# Designing a minibinder for an autophagy-related protein from Euplotes crassus

The starting design is an 80-residue minibinder that lays one of its strands alongside a strand of the target, an autophagy-related protein from Euplotes crassus (possibly a single domain of it).

Target sequence: MEDYKSGPLATRKAASKKATDKFPSKIPIICQKSTSSVLPSLAKSKFLIPKSLEVLEFERLIRKRISLDEREAIFFLINGKIMPRKDSTMEQVYEKEKDEDGFLYVIYTEENFIG

Starting binder: SKKEKEKEEKEHEKIHDEILKLIEKGDEKKAYKLIKKYFKKFPNSVLALNIGDWQNIIPPGEDLEDFMKENFPDWKKKNQ

The two are predicted to dock like this:
Amino acid sequence: MEDYKSGPLATRKAASKKATDKFPSKIPIICQKSTSSVLPSLAKSKFLIPKSLEVLEFERLIRKRISLDEREAIFFLINGKIMPRKDSTMEQVYEKEKDEDGFLYVIYTEENFIG
Amino acid sequence: SKKEKEKEEKEHEKIHDEILKLIEKGDEKKAYKLIKKYFKKFPNSVLALNIGDWQNIIPPGEDLEDFMKENFPDWKKKNQ
Repeated sequence: MEDYKSGPLATRKAASKKATDKFPSKIPIICQKSTSSVLPSLAKSKFLIPKSLEVLEFERLIRKRISLDEREAIFFLINGKIMPRKDSTMEQVYEKEKDEDGFLYVIYTEENFIG
Repeated sequence: SKKEKEKEEKEHEKIHDEILKLIEKGDEKKAYKLIKKYFKKFPNSVLALNIGDWQNIIPPGEDLEDFMKENFPDWKKKNQ
């Protein structure tokens, strides 16, 4: 698993700004498997997601990317802690929970941390 | 419907690979045409394209000419 937060903050800010300046309708997301999860890893972790996409739609995209069966559970955690509402837009999640560096950090796991 | 989902996913992967091959060759006009064909065939599905370090998620209804200009500024001028 790559540690996207290991570099200097200024460098990470520049990278996210470059993306949002070039693609103002998109959100720069880093999505990775939880380190303790047995779910399949993503081949690529960096996504440019339309602001209007719902969390549920992003979940369906990730399910397809990792070939997850419909019966298997997947849960998203923003910043490793916050479970987003599925009917929220990615813009709503981004504005509330984006990192100081301008990326939205999402992990996925088979465990329900709230229940 | 599981067999239908597998068939649709296989078609998505095939079209995705073809589009990426065209982009690698610099044949961005043909890539544009194939992206249009994808959305004509799957009008309610997103398309995920690996461009550089990013997976670019293209929603249905995206202005594809604007998308091409943002990602490939000279896409119309190539192969004149």

All structures and binding outcomes here are computed from models, not measured.

The binder's Gln55 and Ile57 pair through backbone hydrogen bonds with the target strand at Lys46 and Leu48. Binder Trp54 sits among target Ala19, Pro28, Lys46, Phe47, Leu48 and Phe103, while binder Ile57 meets target Phe47, Leu48, Ile49, Pro50 and Leu61. Farther along, binder Glu62 forms a salt bridge with target Lys26, and the binder's third helix rests against target Phe23.

Each variant makes one or more swaps in the incumbent, the best binder so far, and is compared with it.

## 1. What does E9A/I57Y/E62T do?

Result: Predicted affinity falls sharply, and the starting design stays. The model cannot place this variant reliably. Previously, binder Ile57 occupied a hydrophobic patch, Glu62 paired with target Lys26, and the first helix's Glu9 only grazed target Lys64. Tyrosine may be too bulky and threonine lacks the charge, but their effects cannot be separated.

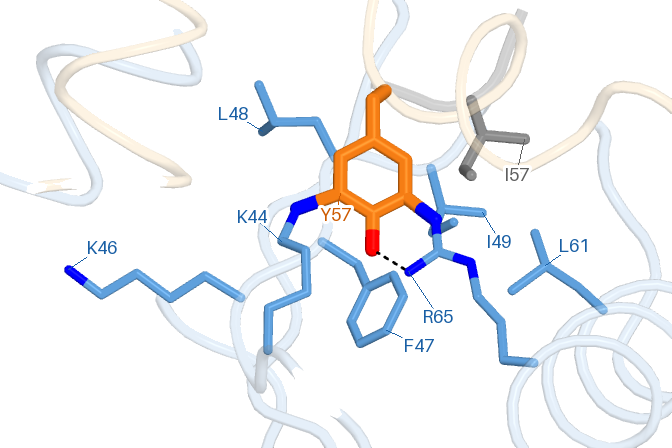
I57Y near target Phe47, Leu48, Ile49 and Leu61, with the old side chain gray, the new one orange and target residues blue. Only one of the repeated predictions is pictured each time, with dashes for its possible hydrogen bonds; some don't hold up in repeat predictions, and the text doesn't count them.

## 2. How does P59E fare?

Result: The modelled interface improves, and P59E is carried forward. In the loop after the binder's pairing strand, glutamate keeps proline's contact with target Pro50 and adds a hydrogen bond to target Ser52. Proline's side chain cannot make that bond, which plausibly explains the gain. Elsewhere, binder Phe67 and Glu70 pick up contacts with target Phe23 and Lys22 respectively, while binder Asp53 eases off target Lys46.

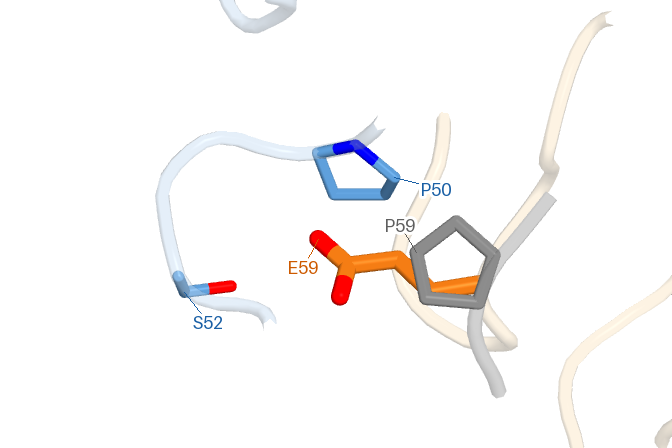
P59E beside target Pro50 and Ser52.

## 3. What happens with W54L?

Result: This variant is expected to be a much weaker binder and is set aside. Tryptophan on the binder's pairing strand filled the largely hydrophobic pocket around target Pro28, Leu48 and Phe103. With leucine, no dependable binding arrangement emerges. Leucine is also hydrophobic, so the pocket probably needs the size of the indole ring.

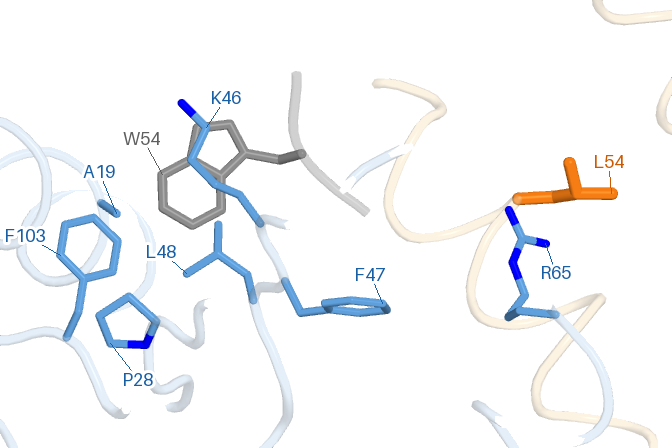
W54L overlaid on the earlier pose, among target Ala19, Pro28, Leu48 and Phe103.

## 4. What is the effect of D53Y?

Result: It underperforms heavily in silico, so the incumbent stands. Binder Asp53, in the loop before the pairing strand, only brushed target Lys44 and Lys46, yet tyrosine leaves the binder's placement uncertain. Such light contacts do not explain the loss, though a small acid may suit these lysines better than a neutral ring.

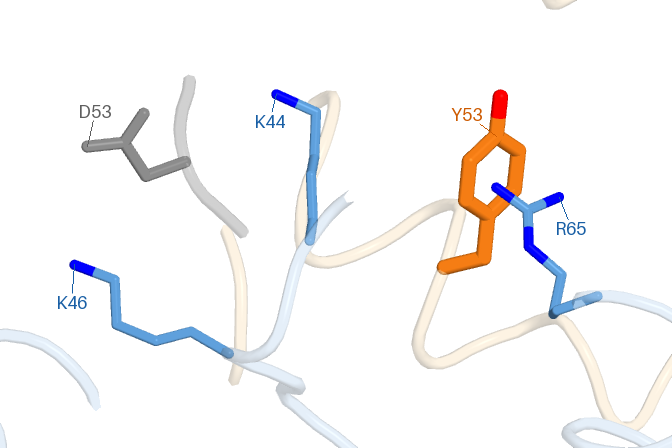
D53Y overlaid on the earlier pose, near target Lys44, Lys46 and Arg65.

## 5. How does I57L compare?

Result: The variant is far less likely to bind, by the model, and is dropped. Binder Ile57 nestled against target Phe47, Ile49, Pro50 and Leu61, whereas the leucine version finds no trustworthy fit. The two side chains have the same atoms but branch differently, suggesting that this patch selects for shape as well as hydrophobicity.

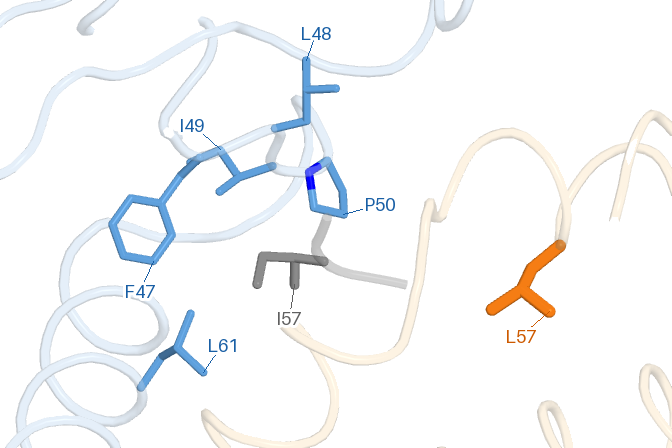
I57L superimposed on the earlier pose, with target Phe47, Ile49, Pro50 and Leu61.

## 6. What comes of S45E/W54L?

Result: Predicted affinity drops steeply, and neither swap is kept. Binder Ser45, in a loop, had no lasting target contact, while Trp54 filled its pocket. The new complex is too uncertain to read. W54L alone does similar damage, so this says little about S45E.

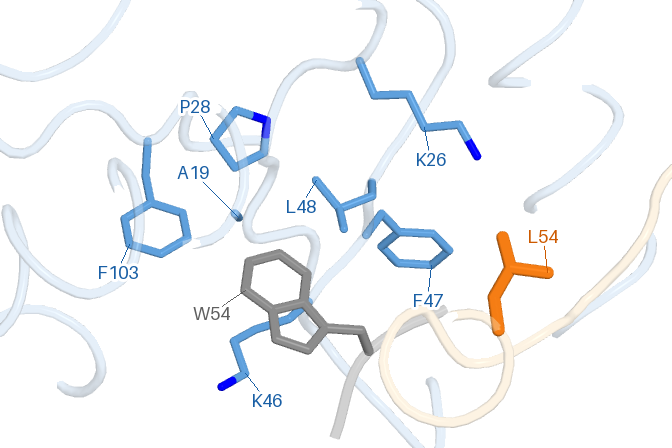
W54L superimposed on the earlier pose, with target Ala19, Lys26, Pro28 and Phe103.

## 7. Where does S45E/A48V/Q55E lead?

Result: The modelled interface deteriorates, and the incumbent remains. Binder Glu45 just reaches target Lys64, and Val48, on the binder's first strand, firms up a faint contact with target Leu61. Binder Glu55 keeps the strand pairing and turns a hydrogen bond with target Arg65 into a salt bridge. These apparent gains do not explain the outcome, though binder Phe67 and Asn71 both lose hold of target Phe23.

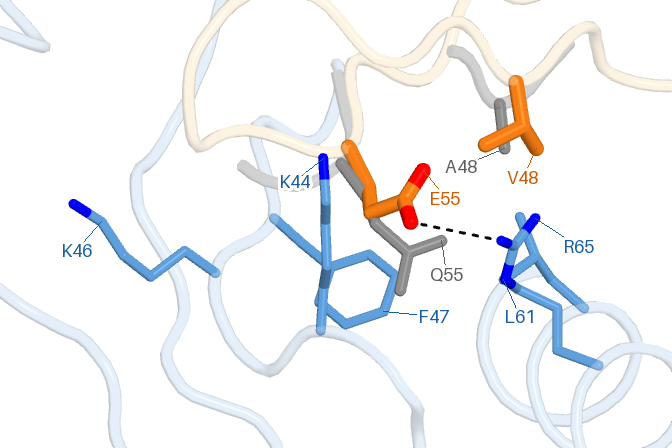
Q55E and A48V with target Lys44, Phe47, Leu61 and Arg65.

## 8. What does N56L/N71M do?

Result: It outperforms in silico and becomes the incumbent. On the binder's pairing strand, Asn56 touched target Leu48 and hydrogen-bonded to target Lys26. Leucine gives up that bond but lies against target Phe23, Lys26 and Leu48. In the binder's third helix, Met71 touches target Phe23 more lightly than asparagine did, and Glu70 trades its backbone bond to target Lys22 for a salt bridge. Better nonpolar packing by Leu56 is a plausible cause, but neither swap is isolated.

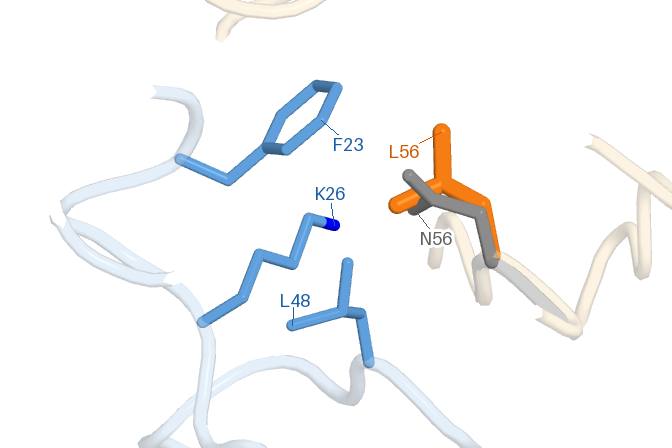
N56L beside target Phe23, Lys26 and Leu48.

## 9. How does V46Y/E59P fare?

Result: A weaker binder is expected, so both swaps are discarded. In a binder loop, Tyr46 leans on target Leu53, which valine only skimmed. Binder Pro59 keeps its contact with target Pro50 but loses the hydrogen bond to target Ser52, and binder Ile57 loses a backbone bond to target Lys26. Undoing P59E may outweigh the new packing.

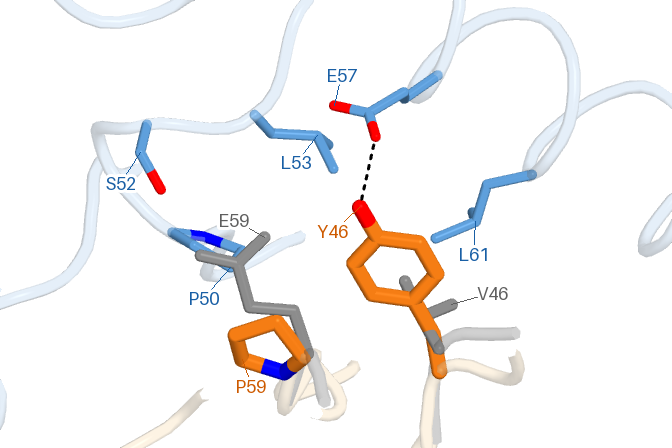
E59P and V46Y with target Pro50, Ser52, Leu53 and Leu61.

## 10. What does W54L do in the current incumbent?

Result: The modelled interface deteriorates severely, and tryptophan stays. This time the contacts can be read: binder Leu54 still touches target Lys46, Phe47 and Leu48, but falls short of Ala19, Pro28 and Phe103. This supports the inference that leucine leaves much of the pocket empty.

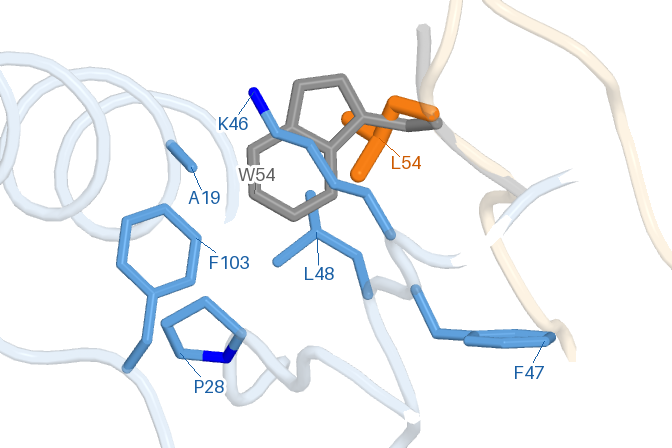
W54L among target Ala19, Pro28, Lys46, Phe47, Leu48 and Phe103.

## 11. What happens with H12Q/S45E/I58L?

Result: Predicted affinity rises, and all three swaps are carried forward. Where serine hardly reached the target, binder Glu45 forms salt bridges with target Arg60 and Lys64. In the binder's first helix, Gln12 hydrogen-bonds to target Lys64, replacing histidine's glancing contact with target Arg65. Binder Leu58 remains peripheral on the pairing strand, and Asn44 gains a backbone bond to target Arg60. Acidic and polar groups probably suit this basic helix, although S45E also appears in two rejected variants and cannot take sole credit.

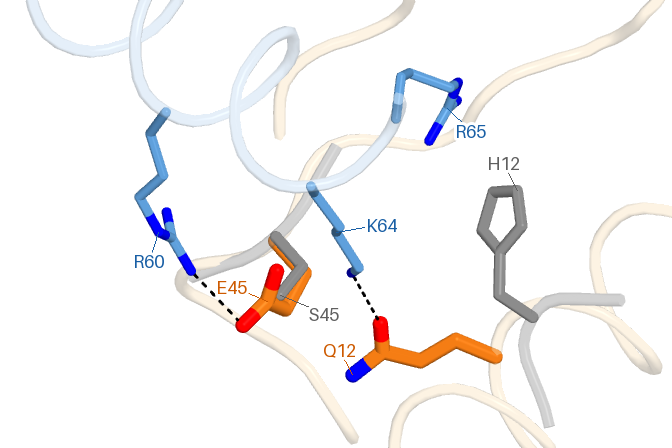
S45E and H12Q with target Arg60, Lys64 and Arg65.

## 12. What is the effect of M71Y?

Result: The variant is less likely to bind, by the model, and methionine is retained. Binder Met71 rested on target Phe23 and made a backbone hydrogen bond to target Lys22, while tyrosine holds no consistent contact. Distant contacts with target Arg60 and Lys64 also go, so the rigid ring may shift how the binder sits.

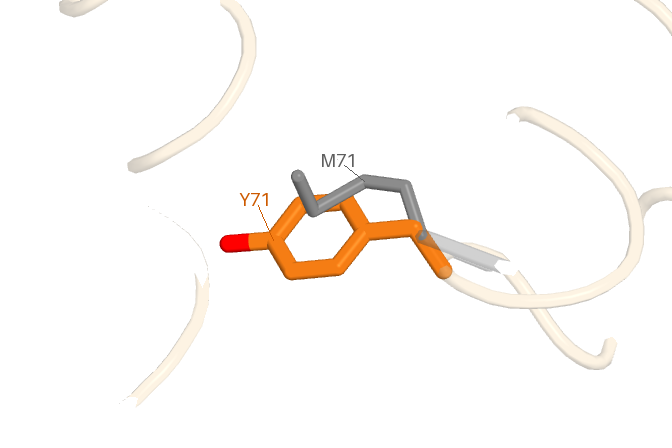
M71Y with the old binder overlaid on the new pose and no target residue near enough to draw.

## 13. How does E70K compare?

Result: It underperforms in silico and is not adopted. In the binder's third helix, Glu70 touched target Phe23 and Pro24 and hydrogen-bonded to target Ser25. Lysine engages target Lys22 and Phe23 but abandons Pro24 and Ser25. This target loop, flanked by lysines, seems to prefer an acidic hydrogen-bond acceptor.

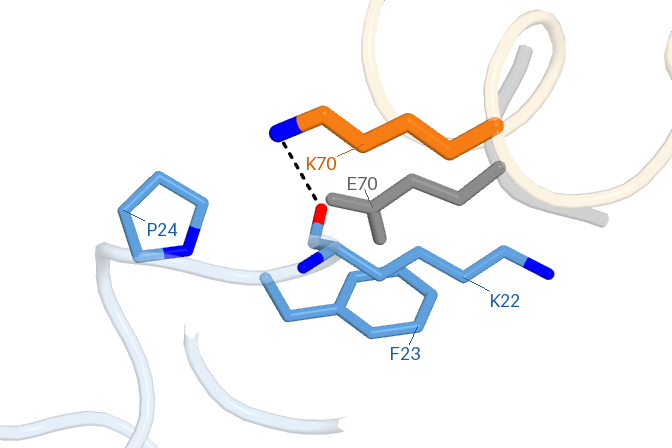
E70K near target Lys22, Phe23 and Pro24, with the old binder overlaid on the new pose.

## 14. What comes of E45L/D53E/E62L?

Result: Predicted affinity plunges, leaving the incumbent in place. Among these binder loop swaps, Glu53 preserves aspartate's salt bridge with target Lys46. The leucines, however, make no sustained contact, forfeiting the bridges from position 45 to target Arg60 and Lys64 and from position 62 to target Lys26. Lost charge pairing is the likeliest cause, though each swap's share is unknown.

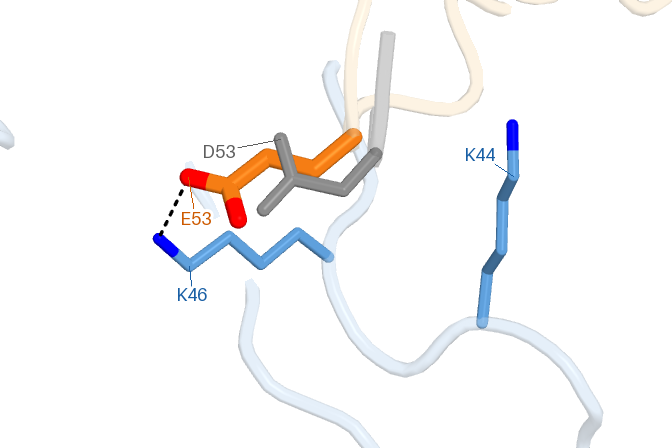
D53E beside target Lys44 and Lys46.

## 15. What does E59P do alone?

Result: The variant is expected to be a weaker binder, so glutamate stays. Contact with target Pro50 survives, but the hydrogen bond to target Ser52 disappears, as does binder Ile57's backbone bond to target Lys26. These bonds appear to be worth more than relieving the repulsion between binder Glu59 and nearby target Glu57.

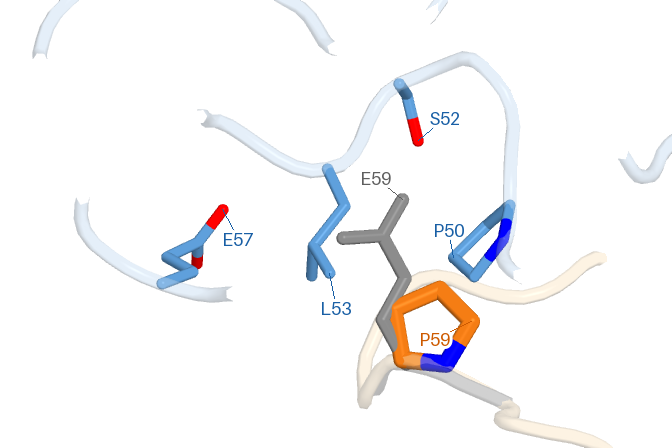
E59P with target Pro50, Ser52, Leu53 and Glu57.

## 16. Where does D53R/L56E lead?

Result: By the model, binding becomes much less likely, and the pair is rejected. Binder Arg53 loses aspartate's salt bridge to target Lys46 and brings positive charge near the lysines there. Binder Glu56 keeps contact with target Leu48 but gives up leucine's packing against target Phe23 and Lys26. Either change could contribute.

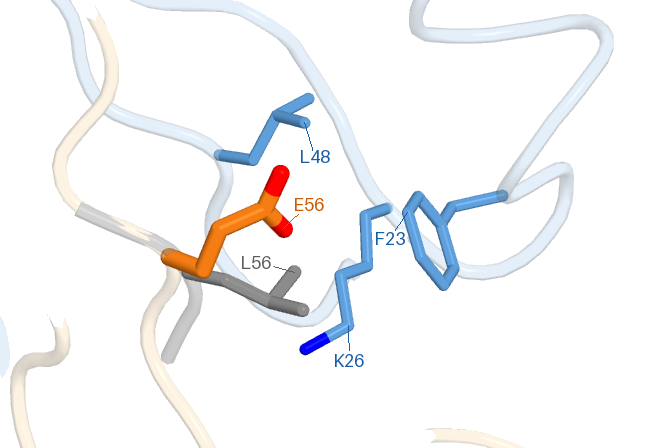
L56E beside target Phe23, Lys26 and Leu48.

## 17. How does I57T/E62Q fare?

Result: It underperforms by a wide margin in silico, and the incumbent holds. Binder Thr57 retains isoleucine's backbone bonds and its contacts with target Ile49, Pro50 and Leu61, but is smaller and more polar. Binder Gln62 offers target Lys26 a hydrogen bond in place of a salt bridge. Poorer hydrophobic burial and the missing charge may both matter, even with the same neighbours.

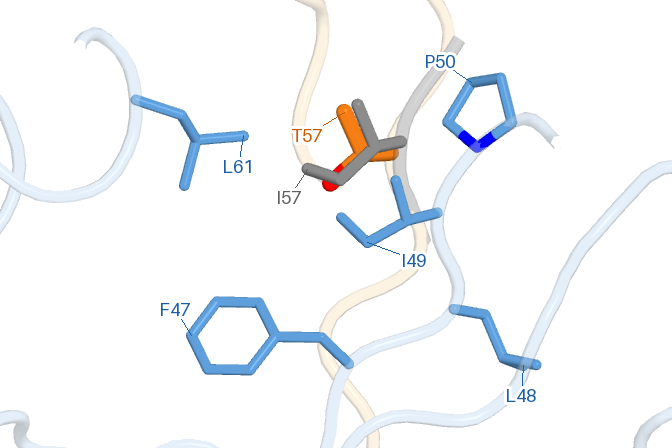
I57T among target Phe47, Leu48, Ile49, Pro50 and Leu61.

## Which design comes out best?

Variant 11, which carries H12Q/S45E/N56L/I58L/P59E/N71M relative to the start, is expected to be a much stronger binder than the starting design, and the model is confident in its interface.

Final binder: SKKEKEKEEKEQEKIHDEILKLIEKGDEKKAYKLIKKYFKKFPNEVLALNIGDWQLILEPGEDLEDFMKEMFPDWKKKNQ

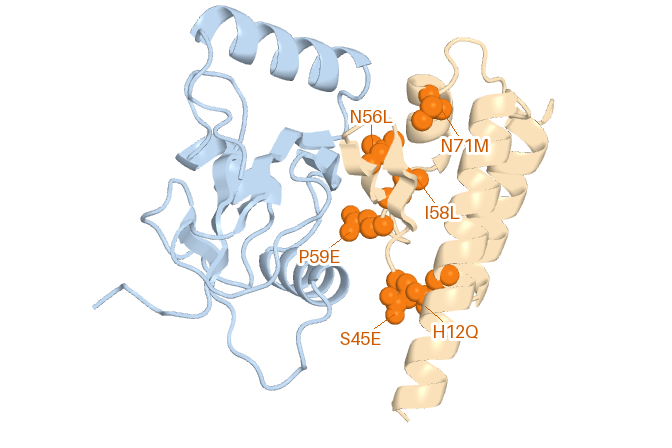
The whole final complex, with the target pale blue, the binder pale orange and side chains that differ from the start as orange spheres.

## What does this target want from a binder?

The predictions favor a strand that pairs with the target backbone at Lys46 and Leu48 and presents two hydrophobic anchors. Binder Trp54 supplies a large aromatic ring that reaches target Ala19, Pro28 and Phe103. Binder Ile57 supplies a nonpolar, beta-branched shape for target Ile49, Pro50 and Leu61. Between them, the favored binder keeps Gln55 and uses Leu56 to cover target Phe23 and Leu48.

Around this core, the predictions favor acids facing the target's basic residues: binder Glu45 with Arg60 and Lys64, Asp53 with Lys46, and Glu62 with Lys26, though much of that evidence comes from combined swaps. Single swaps support binder Glu59 and Glu70 as hydrogen-bond partners for target Ser52 and Ser25, and flexible methionine over tyrosine at binder position 71.

By the model, the binder changes to avoid are shrinking Trp54, reshaping Ile57 even to leucine, restoring proline at position 59, and removing or reversing those negative charges.